Biochemist: Which surface of the target, a type II toxin-antitoxin system HigB family toxin from Sphaerotilaceae, does this antibody Fv cover?

The target is: MNVVSQTRLRLFWTTHPTAKGSLANWYRTVSHARWTCFADVRKTYNSADLVGNFVVFNIGDYFRVVVDIAYATRHVYIKHVFTHPEYERWNP

The starting Fv is: VH: QVQLVQSGAEVKKPGSSVKVSCKASGYTFTKYTINWVRQAPGQGLEWMGWIDPYDGSPYYNPKFKGRVTITADKSTSTAYMELSSLRSEDTAVYYCARGTDYTPLAYWGQGTTVTVSS VL: DIVMTQSPDSLAVSLGERATINCRSSQSLDDDDDVIFLEWYQQKPGQPPKLLIYKASTRASGVPDRFSGSGSGTDFTLTISSLQAEDVAVYYCFHEGVLENTFGGGTKVEIK

Predicted structure:
Amino acid sequence: MNVVSQTRLRLFWTTHPTAKGSLANWYRTVSHARWTCFADVRKTYNSADLVGNFVVFNIGDYFRVVVDIAYATRHVYIKHVFTHPEYERWNP
Amino acid sequence: QVQLVQSGAEVKKPGSSVKVSCKASGYTFTKYTINWVRQAPGQGLEWMGWIDPYDGSPYYNPKFKGRVTITADKSTSTAYMELSSLRSEDTAVYYCARGTDYTPLAYWGQGTTVTVSS
Amino acid sequence: DIVMTQSPDSLAVSLGERATINCRSSQSLDDDDDVIFLEWYQQKPGQPPKLLIYKASTRASGVPDRFSGSGSGTDFTLTISSLQAEDVAVYYCFHEGVLENTFGGGTKVEIK
């Protein structure tokens, strides 16, 4: 998949340095993935959730990545990177 | 205070391996990534890779493809860099460095000189 | 893969004069979020590097005001407004990528 807005990862881990390893691995995995539907996403990340039009990944113990996936063009748009409390307060 | 103390200088033969240690103190070891950087005599800085000690995830500069291994031991707060199949061009000072909230390379070890000669 | 290219390789400047060091990236470092992951390091002989500038233009703590960083896109500059004797060093630009980090080739600054 082509991952867009990856600067949001770097901005997040500059203030949350324990997130770097897990988010970098997420980025690497998604960059090599060939997802055609949400079922494919769940084969890679079995805890991934559909929330409205967004896909939400649980990354490590404490982090969430919120994306919009365009399967036809193979694009993954990073919308938010959150801690667990930030995600709980987020209203899609 | 944050300190990164590296293992001592090493002299190696071509084709052998070297493992450099970086013992961290003065902070929670699993909180920050450790980067490895080398510098050949009279040359510039070359980034080798990083490790996140929190989950043990490493990433390697592709230029070292398959020769570098970076690990972390949480129980001793120590990161390791192993370089295999040594060549004379691998003669360098090897540094470990820890990030902060705004840079990956804020605190540096003292450096470890590795000399590869026959 | 981002390549960082510095110029010049070496620079001789009289005490009190301006030193200017250039760094060019192979791709734009600008993003939608107006944050530029470009850093400048100073290295004196026999010492590890020391952070001078981060986010292209922000001075690290304890770095004298004579050091400034500027630039955007692919072109970045470190300026030493009035060179001091203690500023004799090699200077490196650095980019933090998502996976890979990259140094420039370095610029040696000497007193003329």

Structural biologist: It covers a mostly helical stretch near the N-terminus. VL lies mainly over target Gln6 to Trp13 and VH over Pro17 to Arg28, with both reaching Lys20 and Ala24. Numbering is sequential along each chain, not by an antibody scheme. All structures and binding effects here come from a computational assessment of the interface, not from measurement.

Biochemist: What does VH D55R do?

Structural biologist: It is predicted to impair binding severely. VH Asp55, in CDR-H2, hydrogen bonds to the backbone of target Ser22. Arginine is longer and oppositely charged, so it may not fit there, but this candidate cannot be placed reliably. The starting design remains the running best.

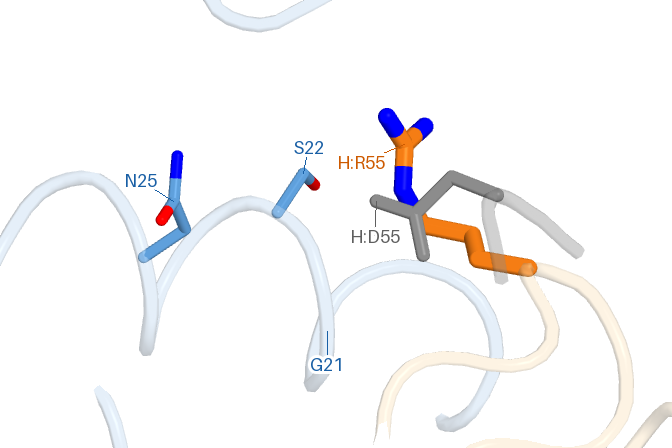
VH D55R beside target Gly21, Ser22 and Asn25, with the old side chain gray, the new one orange and target residues blue. Dashes in these pictures mark polar contacts in a single prediction; only those that persist from model to model count as bonds in the text.

Biochemist: And VH D101K, in CDR-H3?

Structural biologist: That substitution is predicted to be beneficial and is carried forward. The aspartate only grazes target Thr14, Thr15 and Pro17, whereas lysine rests against Thr14, as VH Tyr102 now does too. The added packing, helped by lysine's long aliphatic stem, may outweigh the loss of the VH Asp55 hydrogen bond.

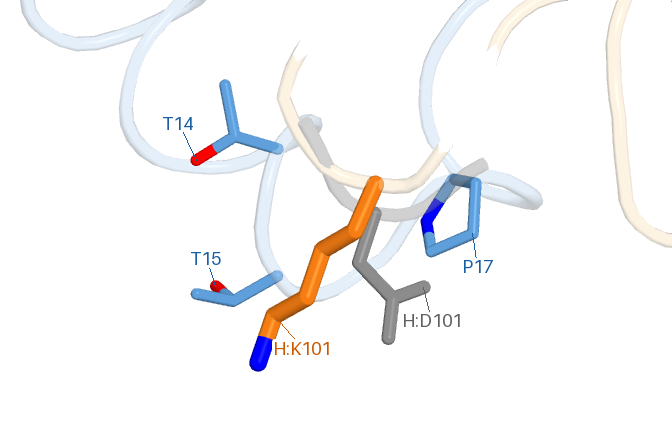
VH D101K with target Thr14, Thr15 and Pro17.

Biochemist: What about VH T33L together with VL V35I?

Structural biologist: The pair is predicted to be strongly deleterious and is dropped. In the running best, VH Thr33 sits against target Lys20 and VL Val35 against target Leu11. Both replacements are larger and might crowd the interface, but no dependable structure emerges, and neither can be blamed individually.

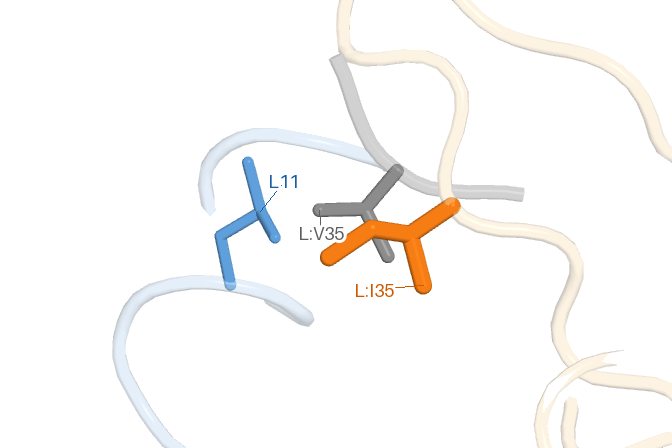
VL V35I next to target Leu11.

Biochemist: How does VH K31R fare?

Structural biologist: It is predicted to be neutral, so lysine stays. Either cationic side chain at this CDR-H1 position merely brushes target Pro17 and Thr18. VH Tyr102 loses its contact with target Thr14 at no evident cost.

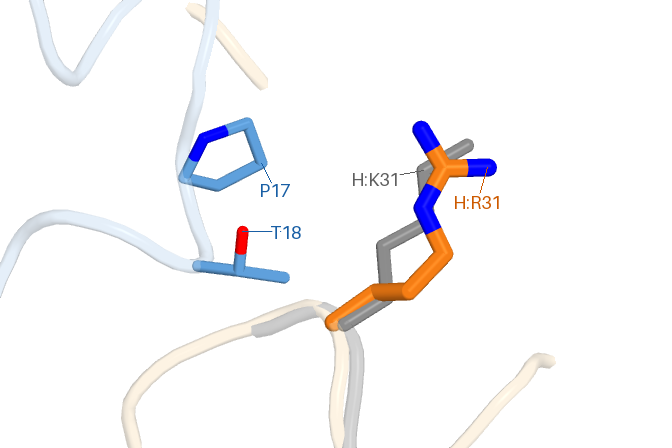
VH K31R near target Pro17 and Thr18.

Biochemist: What happens with VH D55G?

Structural biologist: Glycine is predicted to impair binding greatly and is not kept. VH Asp55 only skims target Gly21 and Ser22 in the running best, and the candidate's placement is uncertain, so contacts do not explain this. Glycine may make the loop too flexible.

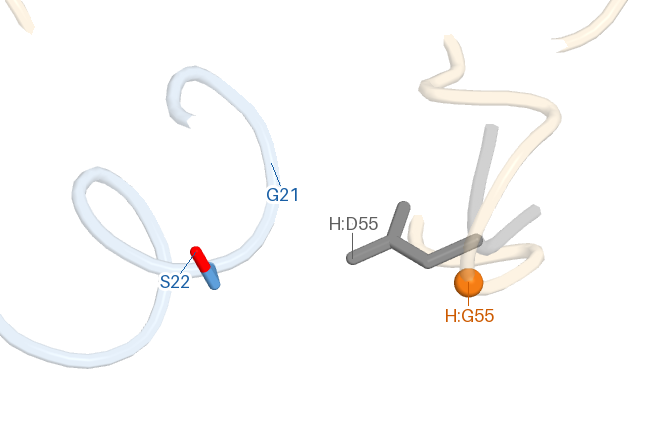
VH D55G with target Gly21 and Ser22.

Biochemist: And VH Y54R/Y59W, both in CDR-H2?

Structural biologist: This candidate is predicted to be highly deleterious, and both tyrosines stay. VH Tyr54 lies against target Thr18 and VH Tyr59 against target Arg28, while their replacements have no trustworthy position. The new charge, the bulkier ring or both could be responsible.

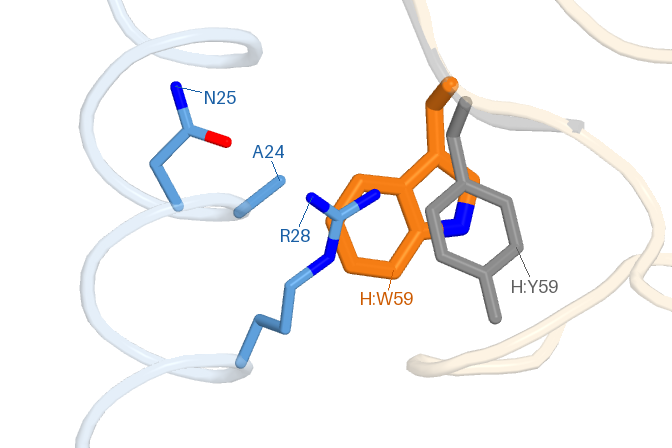
VH Y59W, laid onto the earlier design's pose, with target Ala24, Asn25 and Arg28.

Biochemist: What comes of VH Y32F/S57L?

Structural biologist: Together they are predicted to impair binding, leaving the running best unchanged. VH Phe32 preserves the tyrosine's contact with target Pro17. VH Leu57 still meets target Gly21 but cannot make serine's hydrogen bond to Asn25. That lost bond is a plausible cause, although the substitutions are not separated.

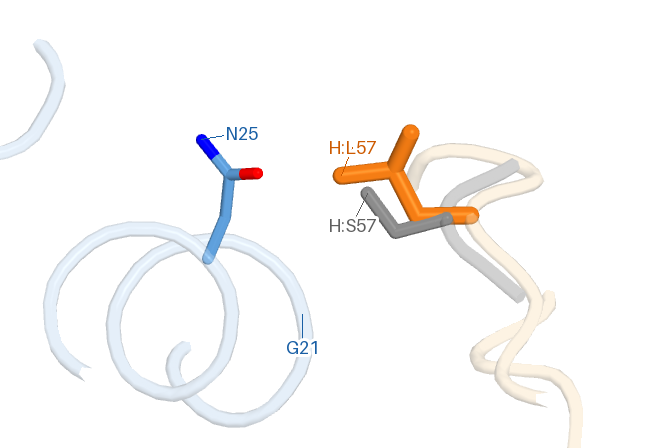
VH S57L beside target Gly21 and Asn25.

Biochemist: How about VH D52A?

Structural biologist: Alanine is predicted to improve binding and joins VH Lys101 in the running best. The CDR-H2 aspartate presses against target Gly21 and hydrogen bonds to its backbone, while alanine hardly reaches it. However, VH Asp55 regains its bond to the target Ser22 backbone. Removing a carboxylate that is costly to bury, and close to another, may let the loop settle better.

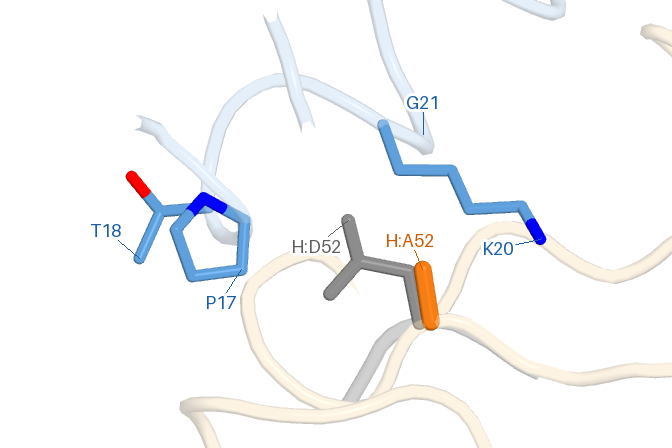
VH D52A with target Pro17, Thr18, Lys20 and Gly21.

Biochemist: With that alanine in place, what does VH D55R do?

Structural biologist: It is again predicted to be strongly deleterious and is discarded. It removes the aspartate that bonds to target Ser22, and no credible binding mode results. Trimming VH residue 52 apparently does not make arginine acceptable.

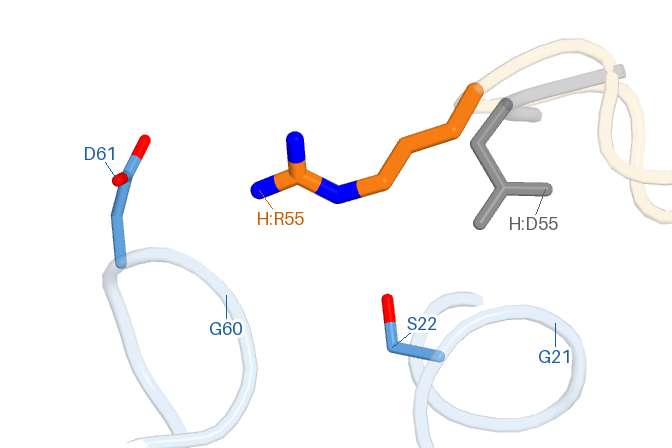
VH D55R with target Gly21, Ser22, Gly60 and Asp61.

Biochemist: And VL D31E, in CDR-L1?

Structural biologist: The predicted effect is neutral, and aspartate is retained. It nestles against target Thr7, hydrogen bonding to both side chain and backbone, whereas glutamate finds no lasting partner. VH Tyr32 gains contact with target Pro17, which may compensate, or those bonds may contribute little overall.

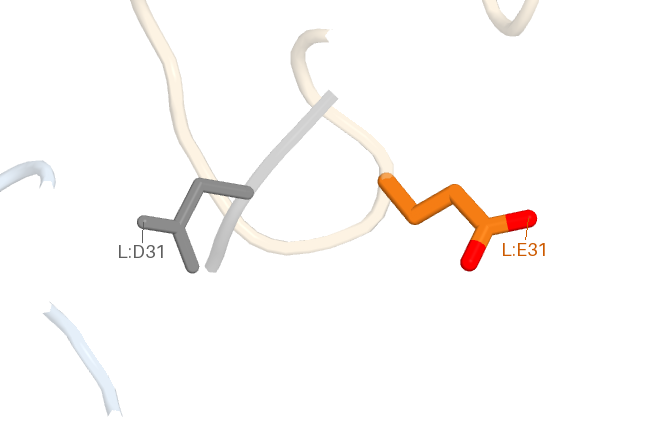
VL D31E, with the old binder laid onto the new pose and no target residue close enough to draw.

Biochemist: What is the effect of VH T33S?

Structural biologist: Binding is predicted to stay about the same, so threonine remains. Serine keeps this CDR-H1 position in contact with target Lys20 and adds a hydrogen bond to it. That bond may simply replace one to water.

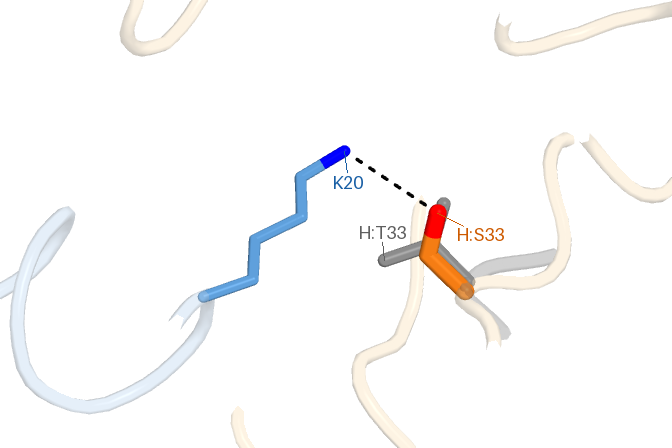
VH T33S next to target Lys20.

Biochemist: What about VH D55E?

Structural biologist: It is predicted to be deleterious and is not adopted. Glutamate keeps the backbone bond to target Ser22 and leans on Gly21 and Ser22. Other contacts appear, including a hydrogen bond from VL Glu96 to target Trp13, but VH Tyr54 loses target Thr18 and VH Ser57 loses target Gly21. The extra methylene may displace these CDR-H2 neighbors.

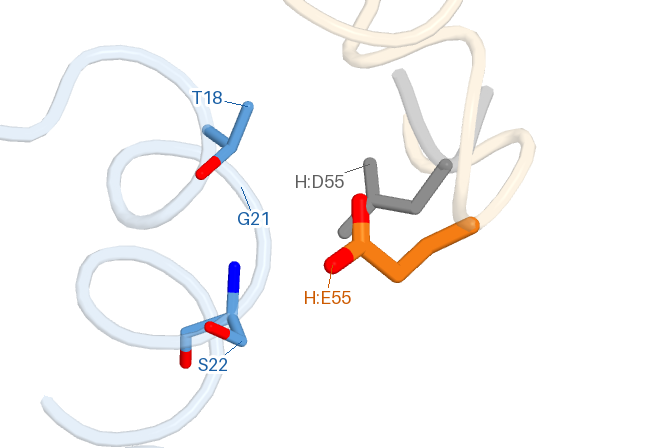
VH D55E with target Thr18, Gly21 and Ser22.

Biochemist: How does VH K31R behave in the current running best?

Structural biologist: Once more it is predicted to be neutral and is left out. Lysine now lies against target Pro17, and arginine makes only a glancing contact, suggesting that this packing matters little.

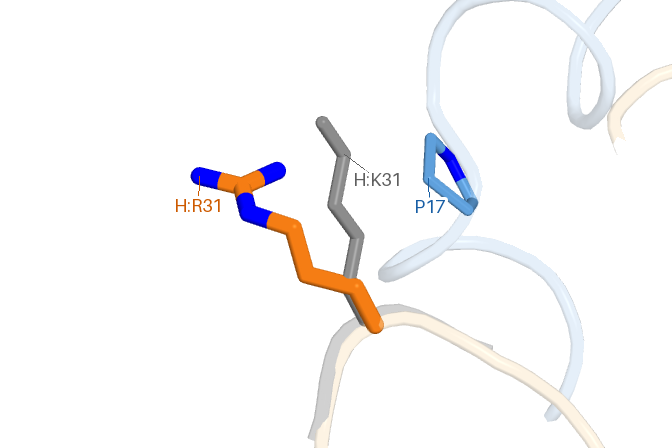
VH K31R beside target Pro17.

Biochemist: And VH T100Y with VL D33E?

Structural biologist: This pair is predicted to improve binding greatly, and both are carried forward. VL Glu33 keeps the aspartate's contacts with target Thr7 and Leu11 and reaches Arg8, adding packing and a salt bridge. VL Asp32 also pairs with that arginine. VH Tyr32 and Trp50 gain contacts with target Pro17 and Gly21 respectively, while VH Lys101 leaves target Thr14. Neither residue at VH position 100 touches the target consistently. The charge pairing is an attractive explanation, but tyrosine could reshape CDR-H3, so the credit belongs to the pair.

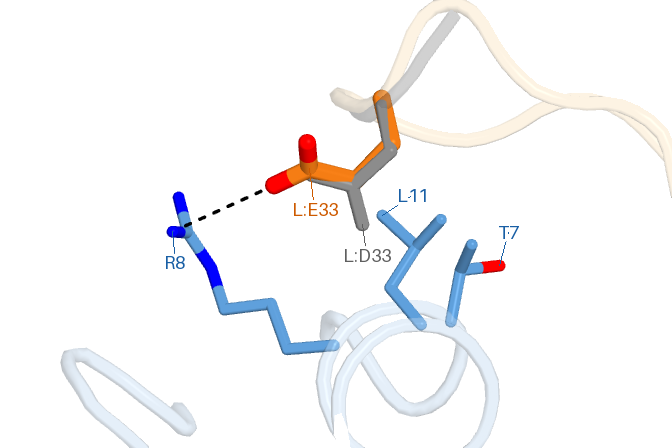
VL D33E with target Thr7, Arg8 and Leu11.

Biochemist: What does VH Y54L do?

Structural biologist: It is predicted to leave binding essentially unchanged, so tyrosine stays. Leucine also covers target Thr18, suggesting that the ring is dispensable. VH Ser57 loses its bond to target Asn25, while VH Tyr59 bonds to that residue's backbone and meets target Ala24, perhaps an even trade.

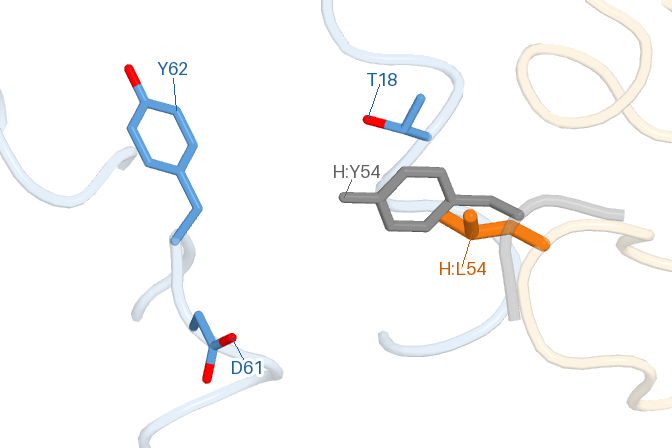
VH Y54L near target Thr18, Asp61 and Tyr62.

Biochemist: And VL L99M, in CDR-L3?

Structural biologist: Methionine is predicted to be neutral and is not taken up. It retains leucine's contacts with target Tyr27 and Arg28 but not Ala24, which VL Val98 and VH Tyr59 now touch. VL Glu96 loses its bond to target Trp13 and VL Val98 its contact with target Arg10, while VH Tyr59 bonds to the target Asn25 backbone. These shifts seem to cancel.

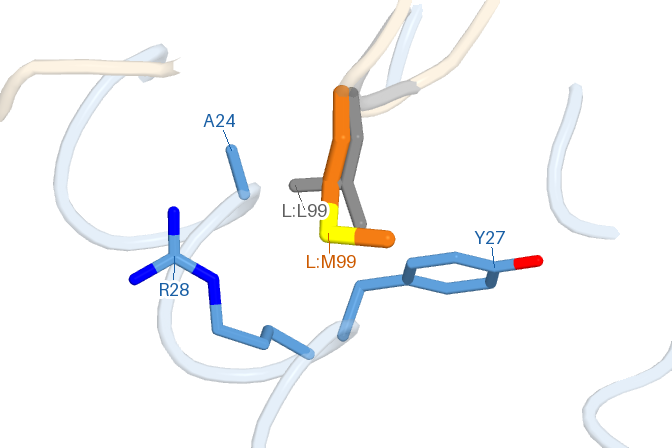
VL L99M with target Ala24, Tyr27 and Arg28.

Biochemist: What happens with VL D31G/E96R?

Structural biologist: The combination is predicted to impair binding severely and is rejected. VL Gly31 gives up the hydrogen bonds to target Thr7. VL Arg96 keeps its backbone bond to target Arg10 but loses glutamate's bond to Trp13 and salt bridge with Lys20. The bridge from VL Asp32 to target Arg8 also disappears. Repulsion from target Lys20 is plausible, though glycine may also loosen CDR-L1.

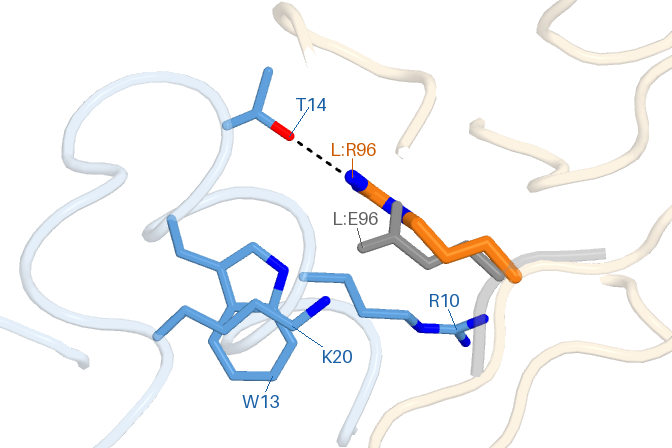
VL E96R with target Arg10, Trp13, Thr14 and Lys20.

Biochemist: Which design is best overall?

Structural biologist: The one carrying VH D52A/T100Y/D101K and VL D33E. It is predicted to bind far better than the starting Fv, and its interface is modelled with confidence.

Its sequence is: VH: QVQLVQSGAEVKKPGSSVKVSCKASGYTFTKYTINWVRQAPGQGLEWMGWIAPYDGSPYYNPKFKGRVTITADKSTSTAYMELSSLRSEDTAVYYCARGYKYTPLAYWGQGTTVTVSS VL: DIVMTQSPDSLAVSLGERATINCRSSQSLDDDEDVIFLEWYQQKPGQPPKLLIYKASTRASGVPDRFSGSGSGTDFTLTISSLQAEDVAVYYCFHEGVLENTFGGGTKVEIK

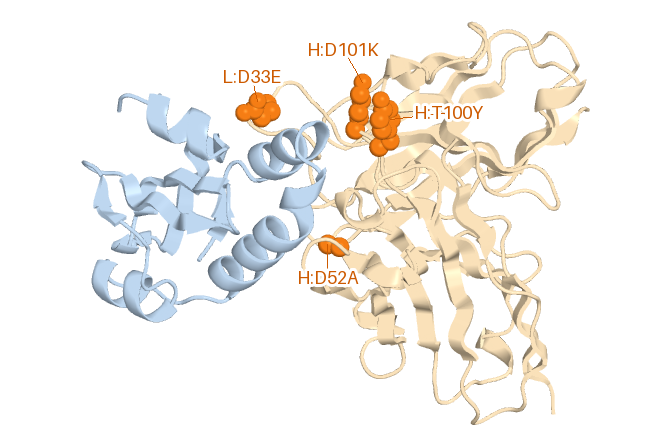
The whole final complex, with the target pale blue, the binder pale orange and side chains that differ from the start as orange spheres.

Biochemist: So what does this target want from a binder?

Structural biologist: The predictions favor acidic VL side chains facing its basic ones: Asp32 and Glu33 at target Arg8, and Glu96 at target Lys20. Nonpolar packing accompanies them, with VL Val35 and Phe37 around target Leu11, VL Val98 at target Trp13 and Tyr27, and VH Trp50 across target Lys20, Gly21 and Ala24.

In VH, they favor a small alanine at 52 and aspartate at 55, by the target Ser22 backbone, where even glutamate is worse. Serine at 57 is probably worth keeping. Lysine is preferred to aspartate at 101, although its direct contact does not persist, and Tyr100 is supported only alongside VL Glu33. There is latitude for arginine at VH 31, serine at VH 33, leucine at VH 54, glutamate at VL 31 and methionine at VL 99.

They argue against arginine, glycine or glutamate at VH 55, against enlarging VH 33 and VL 35 together, and against VH Y54R/Y59W, VH Y32F/S57L and VL D31G/E96R. Overall, predicted binding seems to follow suitable charge and side-chain length more closely than the gain or loss of any single hydrogen bond.